# Minibinder variants against a Nocardioides HAD-IA family hydrolase

The target is a HAD-IA family hydrolase from Nocardioides.

Target sequence: MSVTTVLWDADGVLQQLPAGWEASMRPVVGHLVDDVDGFLAEAFEAERPALAGRARWVEVLPVLLERWGLADRYDDALQVWLTIEPVVETQDVVRALRGHGLRCCLATNQDEHRGRHMQETFGYADLFDATFYSYELGVAKPDPGYFTAVLDRLHEPAHRVLFVDDNRANVEAARTVGLLAEQWHVDDGQPALRAHLARHGLPV

Starting binder sequence: MTPRERIEAALNELVKLVGKKARDDGVEHMVMHNADPNDPELRAKLLRLKAAFEAAGVPFDEAELLSEKISFTRRLLEAI

Structure prediction before any mutation:
Amino acid sequence: MSVTTVLWDADGVLQQLPAGWEASMRPVVGHLVDDVDGFLAEAFEAERPALAGRARWVEVLPVLLERWGLADRYDDALQVWLTIEPVVETQDVVRALRGHGLRCCLATNQDEHRGRHMQETFGYADLFDATFYSYELGVAKPDPGYFTAVLDRLHEPAHRVLFVDDNRANVEAARTVGLLAEQWHVDDGQPALRAHLARHGLPV
Amino acid sequence: MTPRERIEAALNELVKLVGKKARDDGVEHMVMHNADPNDPELRAKLLRLKAAFEAAGVPFDEAELLSEKISFTRRLLEAI
């Protein structure tokens, strides 16, 4: 039984916010609100419809900011969503697997604004054989419908697909649909990633 | 290692632990707001951070001037 396709999460696997969400947002709003963490928790909940393509983040964020008394901070707050850097070592693993004949695809929860930025800035269309942004599919991880939509587009049986994601709920959802899946985050280190890939017979 | 560097190291360990627990609990984004102050591993890291502030001679209420990351841990430190 042979894996032919690897699906890759973006955040925490291929890319990161270098300082993290709280540190990145605090300069923007921390002088105006006491609870930056609470603001972020609410922002991530408000983002959820945009991850499924049912809203546009650029339209949701101003409404949230106004509720927090932050209406004049829109441009800077929106920019935090774009403050990402590549994890080059993981992206090199993707390139190596493709060089060995594996299909590698991006499988990520993103709103349209951040998704277009990632695609342009990191060249994901060239790095991956296909990209599966949740906002384009109209459904987000961990909804099992995300994975069935991806499988339909791949024309692959689930058991030949390995999914790598840092979030346990996403990994479990992929498994319920029949994918092979491994939980991995950049903080776990590249040797752990290579061990996951080797367990599934992939060259590393 | 300077006192500021020790505070930053302890804070980085705390942030990594919160992120790992969030990911293991299926939380999409790591924020300290979702952290459980009763978790023994988290509490141990918070105590180390608190000790680093004490060793530096900086009260936690004034610590925000040292690092942007410190301000969002205030609620967790106050809970222990």
């Amino acid at each position: 039984m042979s894996v032919t396709t690897v699906l890759w999460d973006a955040d925490g696997v291929l890319q990161q916010l270098p300082a993290g969400w709280e540190a990145s947002m605090r300069p923007v709003v921390g002088h105006l609100v006491d609870d930056v963490d609470g603001f972020l928790a609410e922002a991530f909940e408000a983002e959820r419809p945009a991850l499924a393509g049912r809203a546009r983040w650029v339209e949701v964020l101003p409404v949230l900011l106004e509720r927090w008394g932050l209406a004049d901070r829109y441009d800077d707050a929106l920019q935090v969503w774009l403050t990402i850097e590549p994890v080059v070592e993981t992206q090199d693993v993707v390139r190596a697997l493709r060089g060995h004949g594996l299909r590698c695809c991006l499988a990520t929860n993103q709103d349209e604004h951040r998704g277009r930025h990632m695609q342009e800035t990191f060249g994901y269309a060239d790095l991956f054989d296909a990209t599966f942004y949740s906002y384009e599919l109209g459904v987000a991880k961990p909804d099992p419908g995300y994975f069935t939509a991806v499988l339909d587009r791949l024309h692959e049986p689930a058991h030949r697909v390995l999914f790598v994601d840092d979030n346990r709920a996403n990994v479990e959802a992929a498994r319920t649909v029949g994918l092979l899946a491994e939980q991995w985050h950049v903080d776990d280190g590249q040797p752990a990633l290579r061990a996951h890939l080797a367990r599934h017979g992939l060259p590393v | 290692m300077t006192p500021r560097e020790r505070i930053e190291a302890a804070l980085n360990e705390l942030v990594k632990l919160v992120g790992k627990k969030a990911r293991d609990d299926g939380v999409e984004h790591m924020v300290m707001h979702n952290a459980d102050p009763n978790d023994p591993e988290l509490r141990a890291k918070l105590l180390r951070l608190k000790a680093a502030f004490e060793a530096a001679g900086v009260p936690f209420d004034e610590a925000e001037l040292l690092s942007e990351k410190i301000s969002f841990t205030r609620r967790l430190l106050e809970a222990i």

All structures and binding outcomes here come from computation, not experiment.

## The binder loop and helix 1

The first variant changes G to Q at position 26, E to L at 28, V to I at 31 and M to K at 32. Predicted binding is much weaker, with no reliable pose. Leucine cannot make binder E28's side-chain hydrogen bond to target N109, though any of these loop replacements could be responsible.

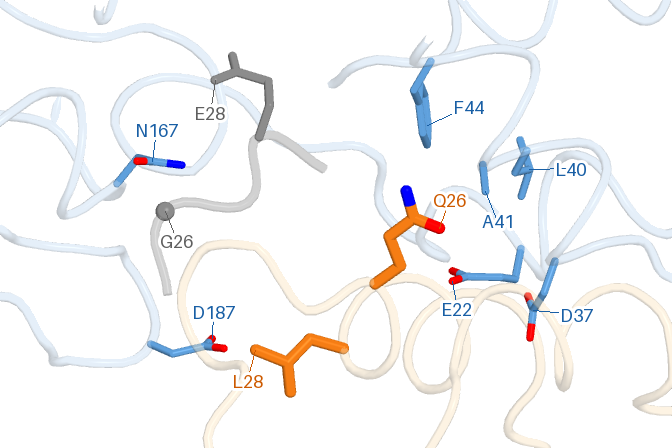
Replacements at 26 and 28, overlaid on the earlier pose near target F44 and N167, with old side chains gray, new ones orange and target residues blue. In every panel, a dashed line is a polar contact in that particular model; some don't hold up in repeat predictions, and the text doesn't count them.

Replacing K with R at position 16 and R with V at 23, both in helix 1, is predicted to impair binding severely. The binder's placement becomes uncertain. Its K16 lay against target D187, while R23 packed against target D166 and H185 and hydrogen-bonded to H185, contacts probably beyond valine's reach.

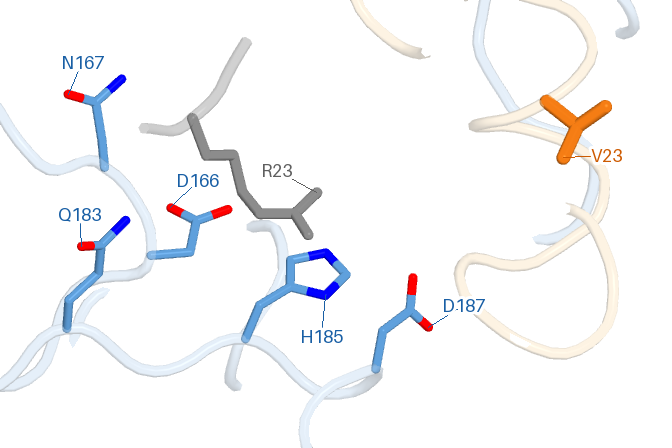
R to V at 23, overlaid on the earlier pose beside target D166 and H185.

With R to Q at position 23, M to Y at 30, E to G at 68 and S to D at 71, computed binding drops sharply. No dependable pose emerges. Binder E68 and S71 both contacted target R26, so this variant alters two separate contact patches.

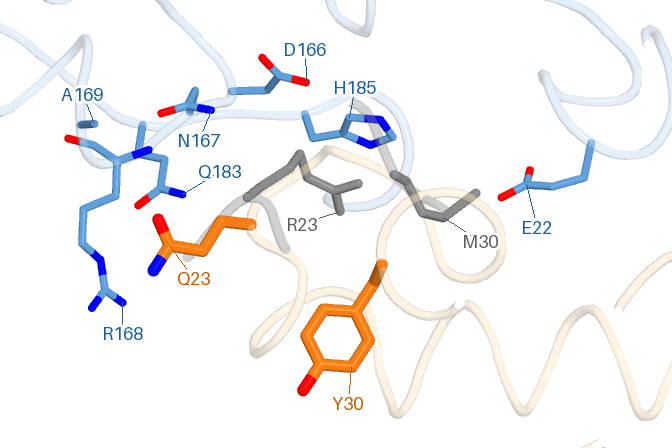
Replacements at 23 and 30, overlaid on the earlier pose near target E22, D166 and H185.

## Loop contacts and the flanking helices

The combination of V to N at position 27 and R to M at 75 is predicted to be neutral. Binder position 27 keeps its hydrogen bond to target N167 through the backbone, which may explain the tolerance. Neither side chain at 75 steadily touches the target. The starting sequence remains the working design.

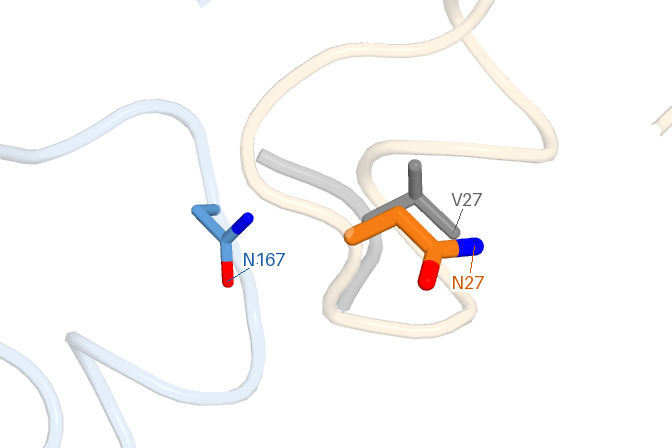
V to N at 27, beside target N167.

Next come R to E at position 23, G to N at 26, H to K at 33 and S to A at 71. Predicted binding is far weaker, and the pose is unresolved. Glutamate could be repelled by target D166, while alanine lacks the hydroxyl that bonded to target R26.

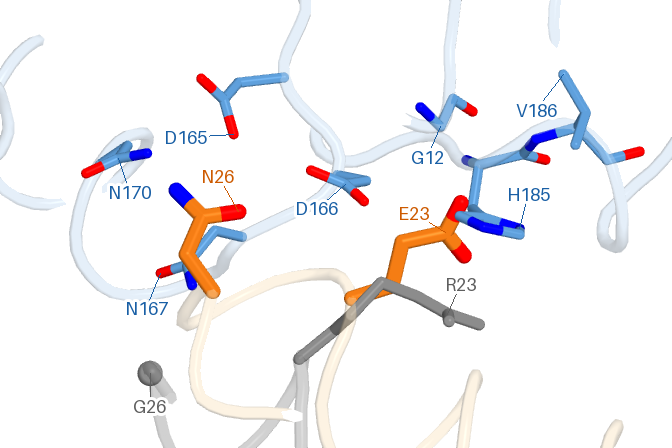
Replacements at 23 and 26, overlaid on the earlier pose near target D166 and N167.

Changing M to V at position 30, M to F at 32, H to Y at 33 and F to P at 72 is predicted to be strongly deleterious. No trustworthy complex results. Binder H33 rested on target D37, G38 and A41, and F72 on target E22 and D37. Proline might also distort helix 4, but its effect is not isolated.

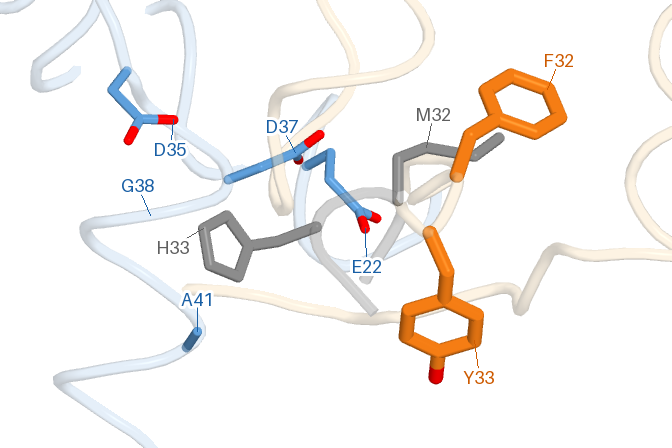
Replacements at 32 and 33, overlaid on the earlier pose near target E22, D37 and A41.

When K to R at position 16 accompanies R to H at 23, computed binding falls steeply. The pose is again uncertain. Histidine is shorter than arginine and usually uncharged, so it may suit target D166 poorly.

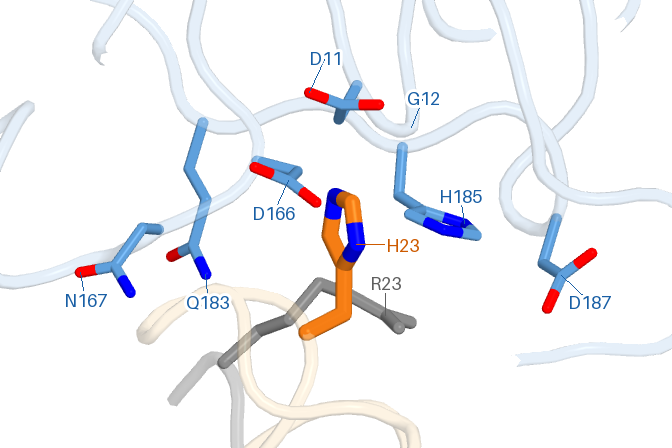
R to H at 23, overlaid on the earlier pose beside target D166 and H185.

Pairing R to E at position 23 with M to A at 30 is predicted to impair binding greatly, leaving no credible pose. Binder M30 only grazed target E22, which makes the charge reversal near target D166 the likelier cause.

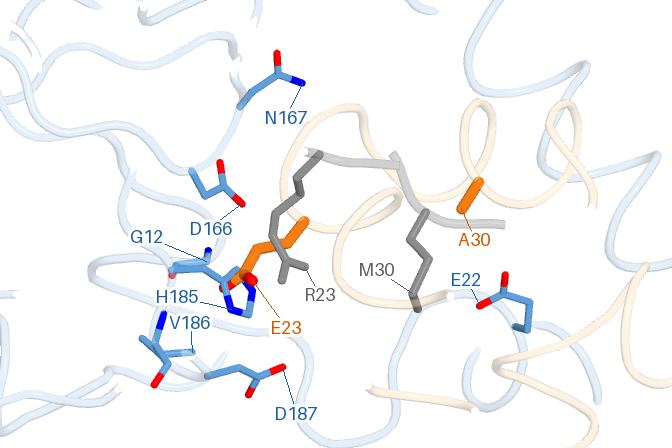
Replacements at 23 and 30, overlaid on the earlier pose near target E22 and D166.

## The loop with helices 3 and 4

A variant with V to A at position 27 and S to E at 67 is predicted to improve binding and becomes the working design. Binder A27 retains the backbone bond to target N167, and E67 has no lasting contact, so local contacts do not explain the gain. The pose shifts: binder M32 now packs against target A41 and F44, and S71 hydrogen-bonds to target D37. Binder H33 and F72 leave that aspartate, and F72 also leaves target E22.

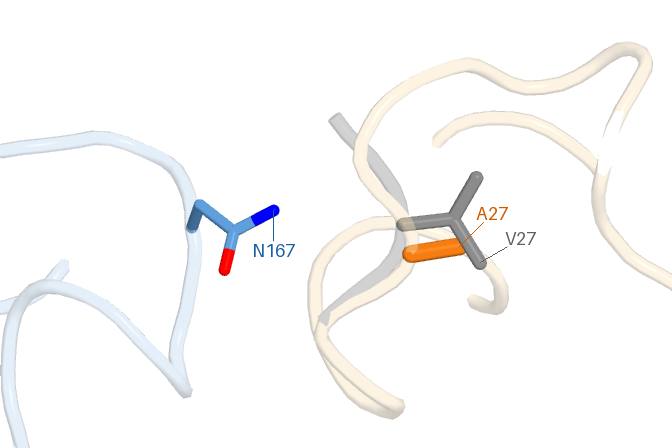
V to A at 27, beside target N167.

With E to D at position 28, M to F at 32, A to P at 35 and I to E at 70, computed binding goes up. All four replacements enter the working design. Binder D28 keeps the salt bridge that E28 makes with target R48 in the shifted pose. The ring of F32 covers target A41 and F44 and adds E45, plausibly improving packing. Binder P35 makes no steady contact. Binder E70 keeps a backbone bond to target D37 and packs against target E22, despite sharing their charge.

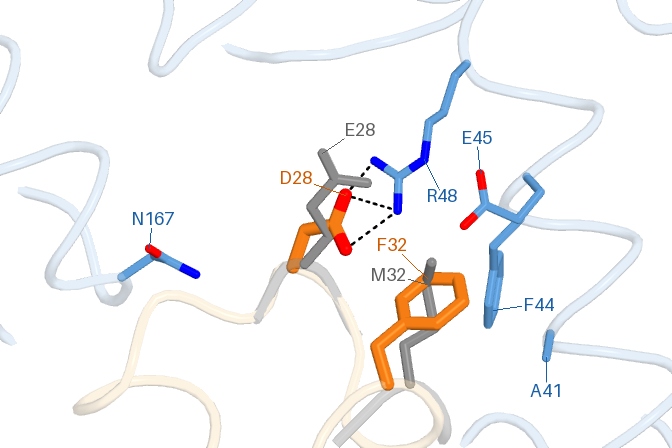
M to F at 32 and E to D at 28, with target A41, F44, E45 and R48.

The next variant carries G to E at position 26, R to G at 74, R to M at 75 and E to Q at 78. Predicted binding is much weaker, with no settled pose. Binder R74 and E78 formed salt bridges with target E22 and R26, respectively, which neutral replacements cannot preserve. Binder R75, tolerant of methionine earlier, had since gained contact with target D34.

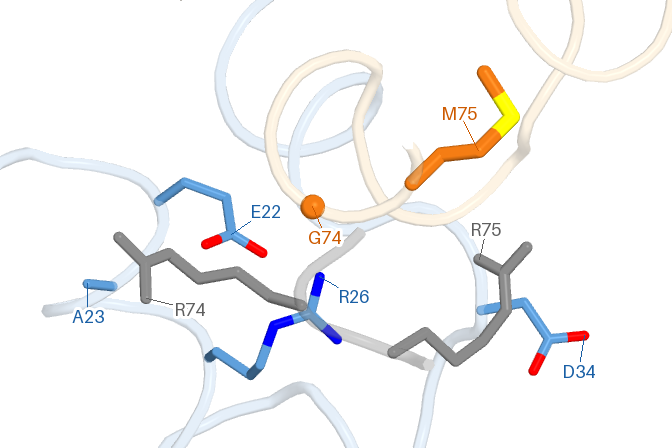
Replacements at 74 and 75, with target E22, A23, R26 and D34.

Replacing D with T at position 28, H with N at 29, E with D at 70 and R with S at 74 is predicted to be highly deleterious. The binder cannot be placed reliably. Losing the charges that paired with target R48 and E22 may contribute, as may losing the ring against target F44.

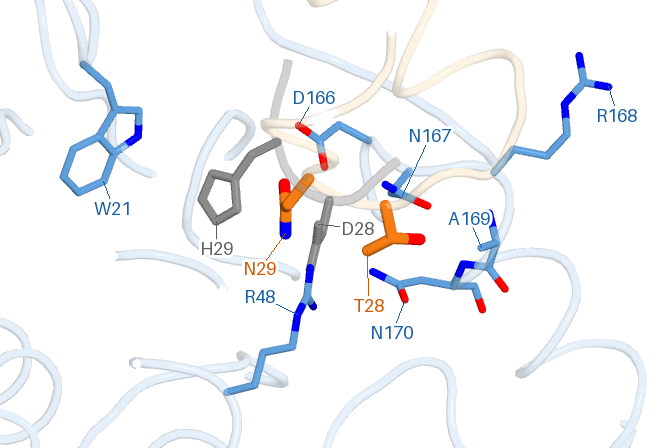
Replacements at 28 and 29, overlaid on the earlier pose near target W21 and R48.

With A to V at position 27, F to E at 32, K to H at 69 and E to I at 70, computed binding goes down substantially. The binder adopts a different pose. Its E32 leaves the target's A41 and F44 surface, probably a poor match for a charge, and lies near acidic target D165 and D166. Binder V27 loses the bond to target N167, while positions 69 and 70 move from target D37 to E45.

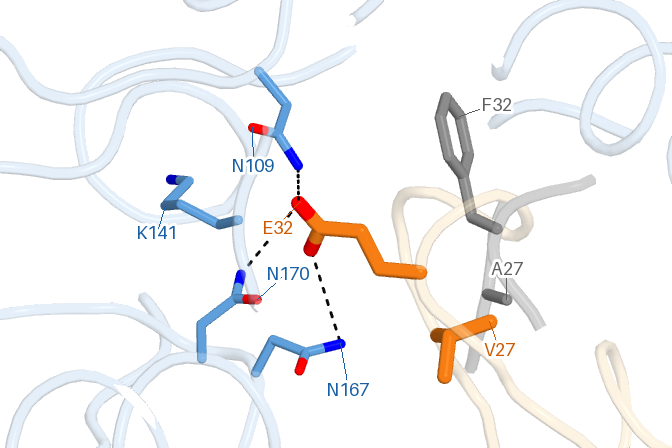
F to E at 32 and A to V at 27, with the old binder overlaid on the new pose near target N167 and N170.

## The loop around target F44

Changing H to M at position 29 and K to R at 69 is predicted to impair binding markedly. Binder M29 touches target D11 instead of F44, and R69 loses the lysine's contact with target D37. Binder V31 also disengages from target D37, A41 and F44, suggesting that the loop's packing is interdependent.

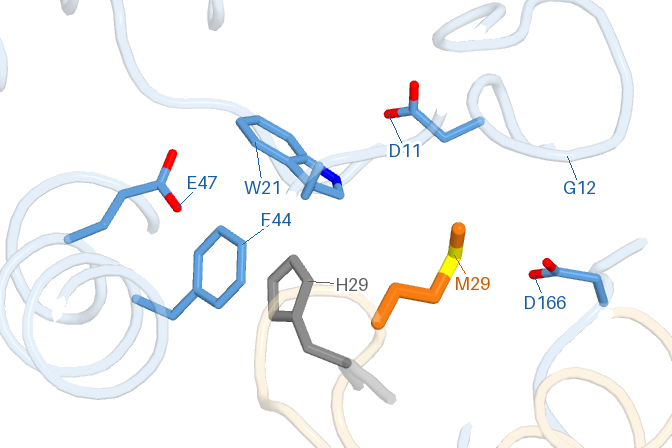
H to M at 29, with target D11 and F44.

For G to R at position 19 with V to T at 31, predicted binding is far weaker. Binder R19 only brushes target G20 and W21. T31 keeps target F44 but loses D37 and A41, and binder F32 loses target E45. Threonine's hydroxyl may suit this partly nonpolar surface less well than valine's methyl group.

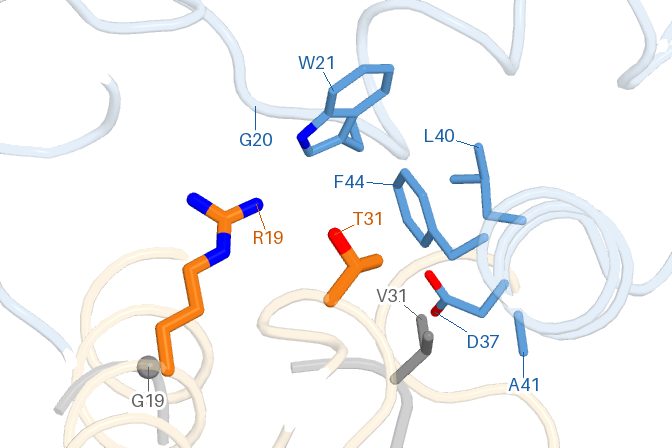
V to T at 31 and G to R at 19, with target W21, A41 and F44.

## The complete interface

The best design carries A27, D28, F32, P35, E67 and E70. Its modelled interface is confident, and its predicted binding is much stronger than the starting design's.

Final binder sequence: MTPRERIEAALNELVKLVGKKARDDGADHMVFHNPDPNDPELRAKLLRLKAAFEAAGVPFDEAELLEEKESFTRRLLEAI

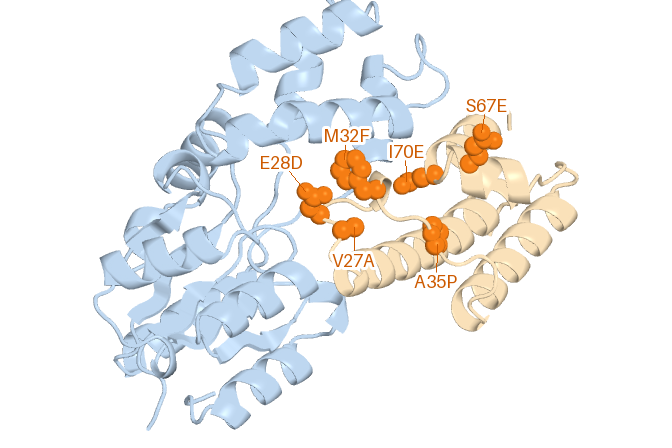
The final complex, with the target pale blue, the binder pale orange and changed side chains as orange spheres.

Because replacements always came in groups, individual preferences are inferences. The predictions favor binder H29, nonpolar V31 and aromatic F32 around target F44, with an acid at 28 facing target R48. They favor long, basic R23 beside target D166 and H185, and backbone bonds from binder positions 23, 24 and 27 to target R168 and N167.

At the other patch, they favor binder K69 and the S71 hydroxyl against target D37, basic R74 opposite target E22, and acidic E78 opposite target R26. The changes to avoid are those that shorten or reverse the charge of binder R23, put polar side chains at 31 or 32, remove the ring at 29, or neutralize the salt bridges.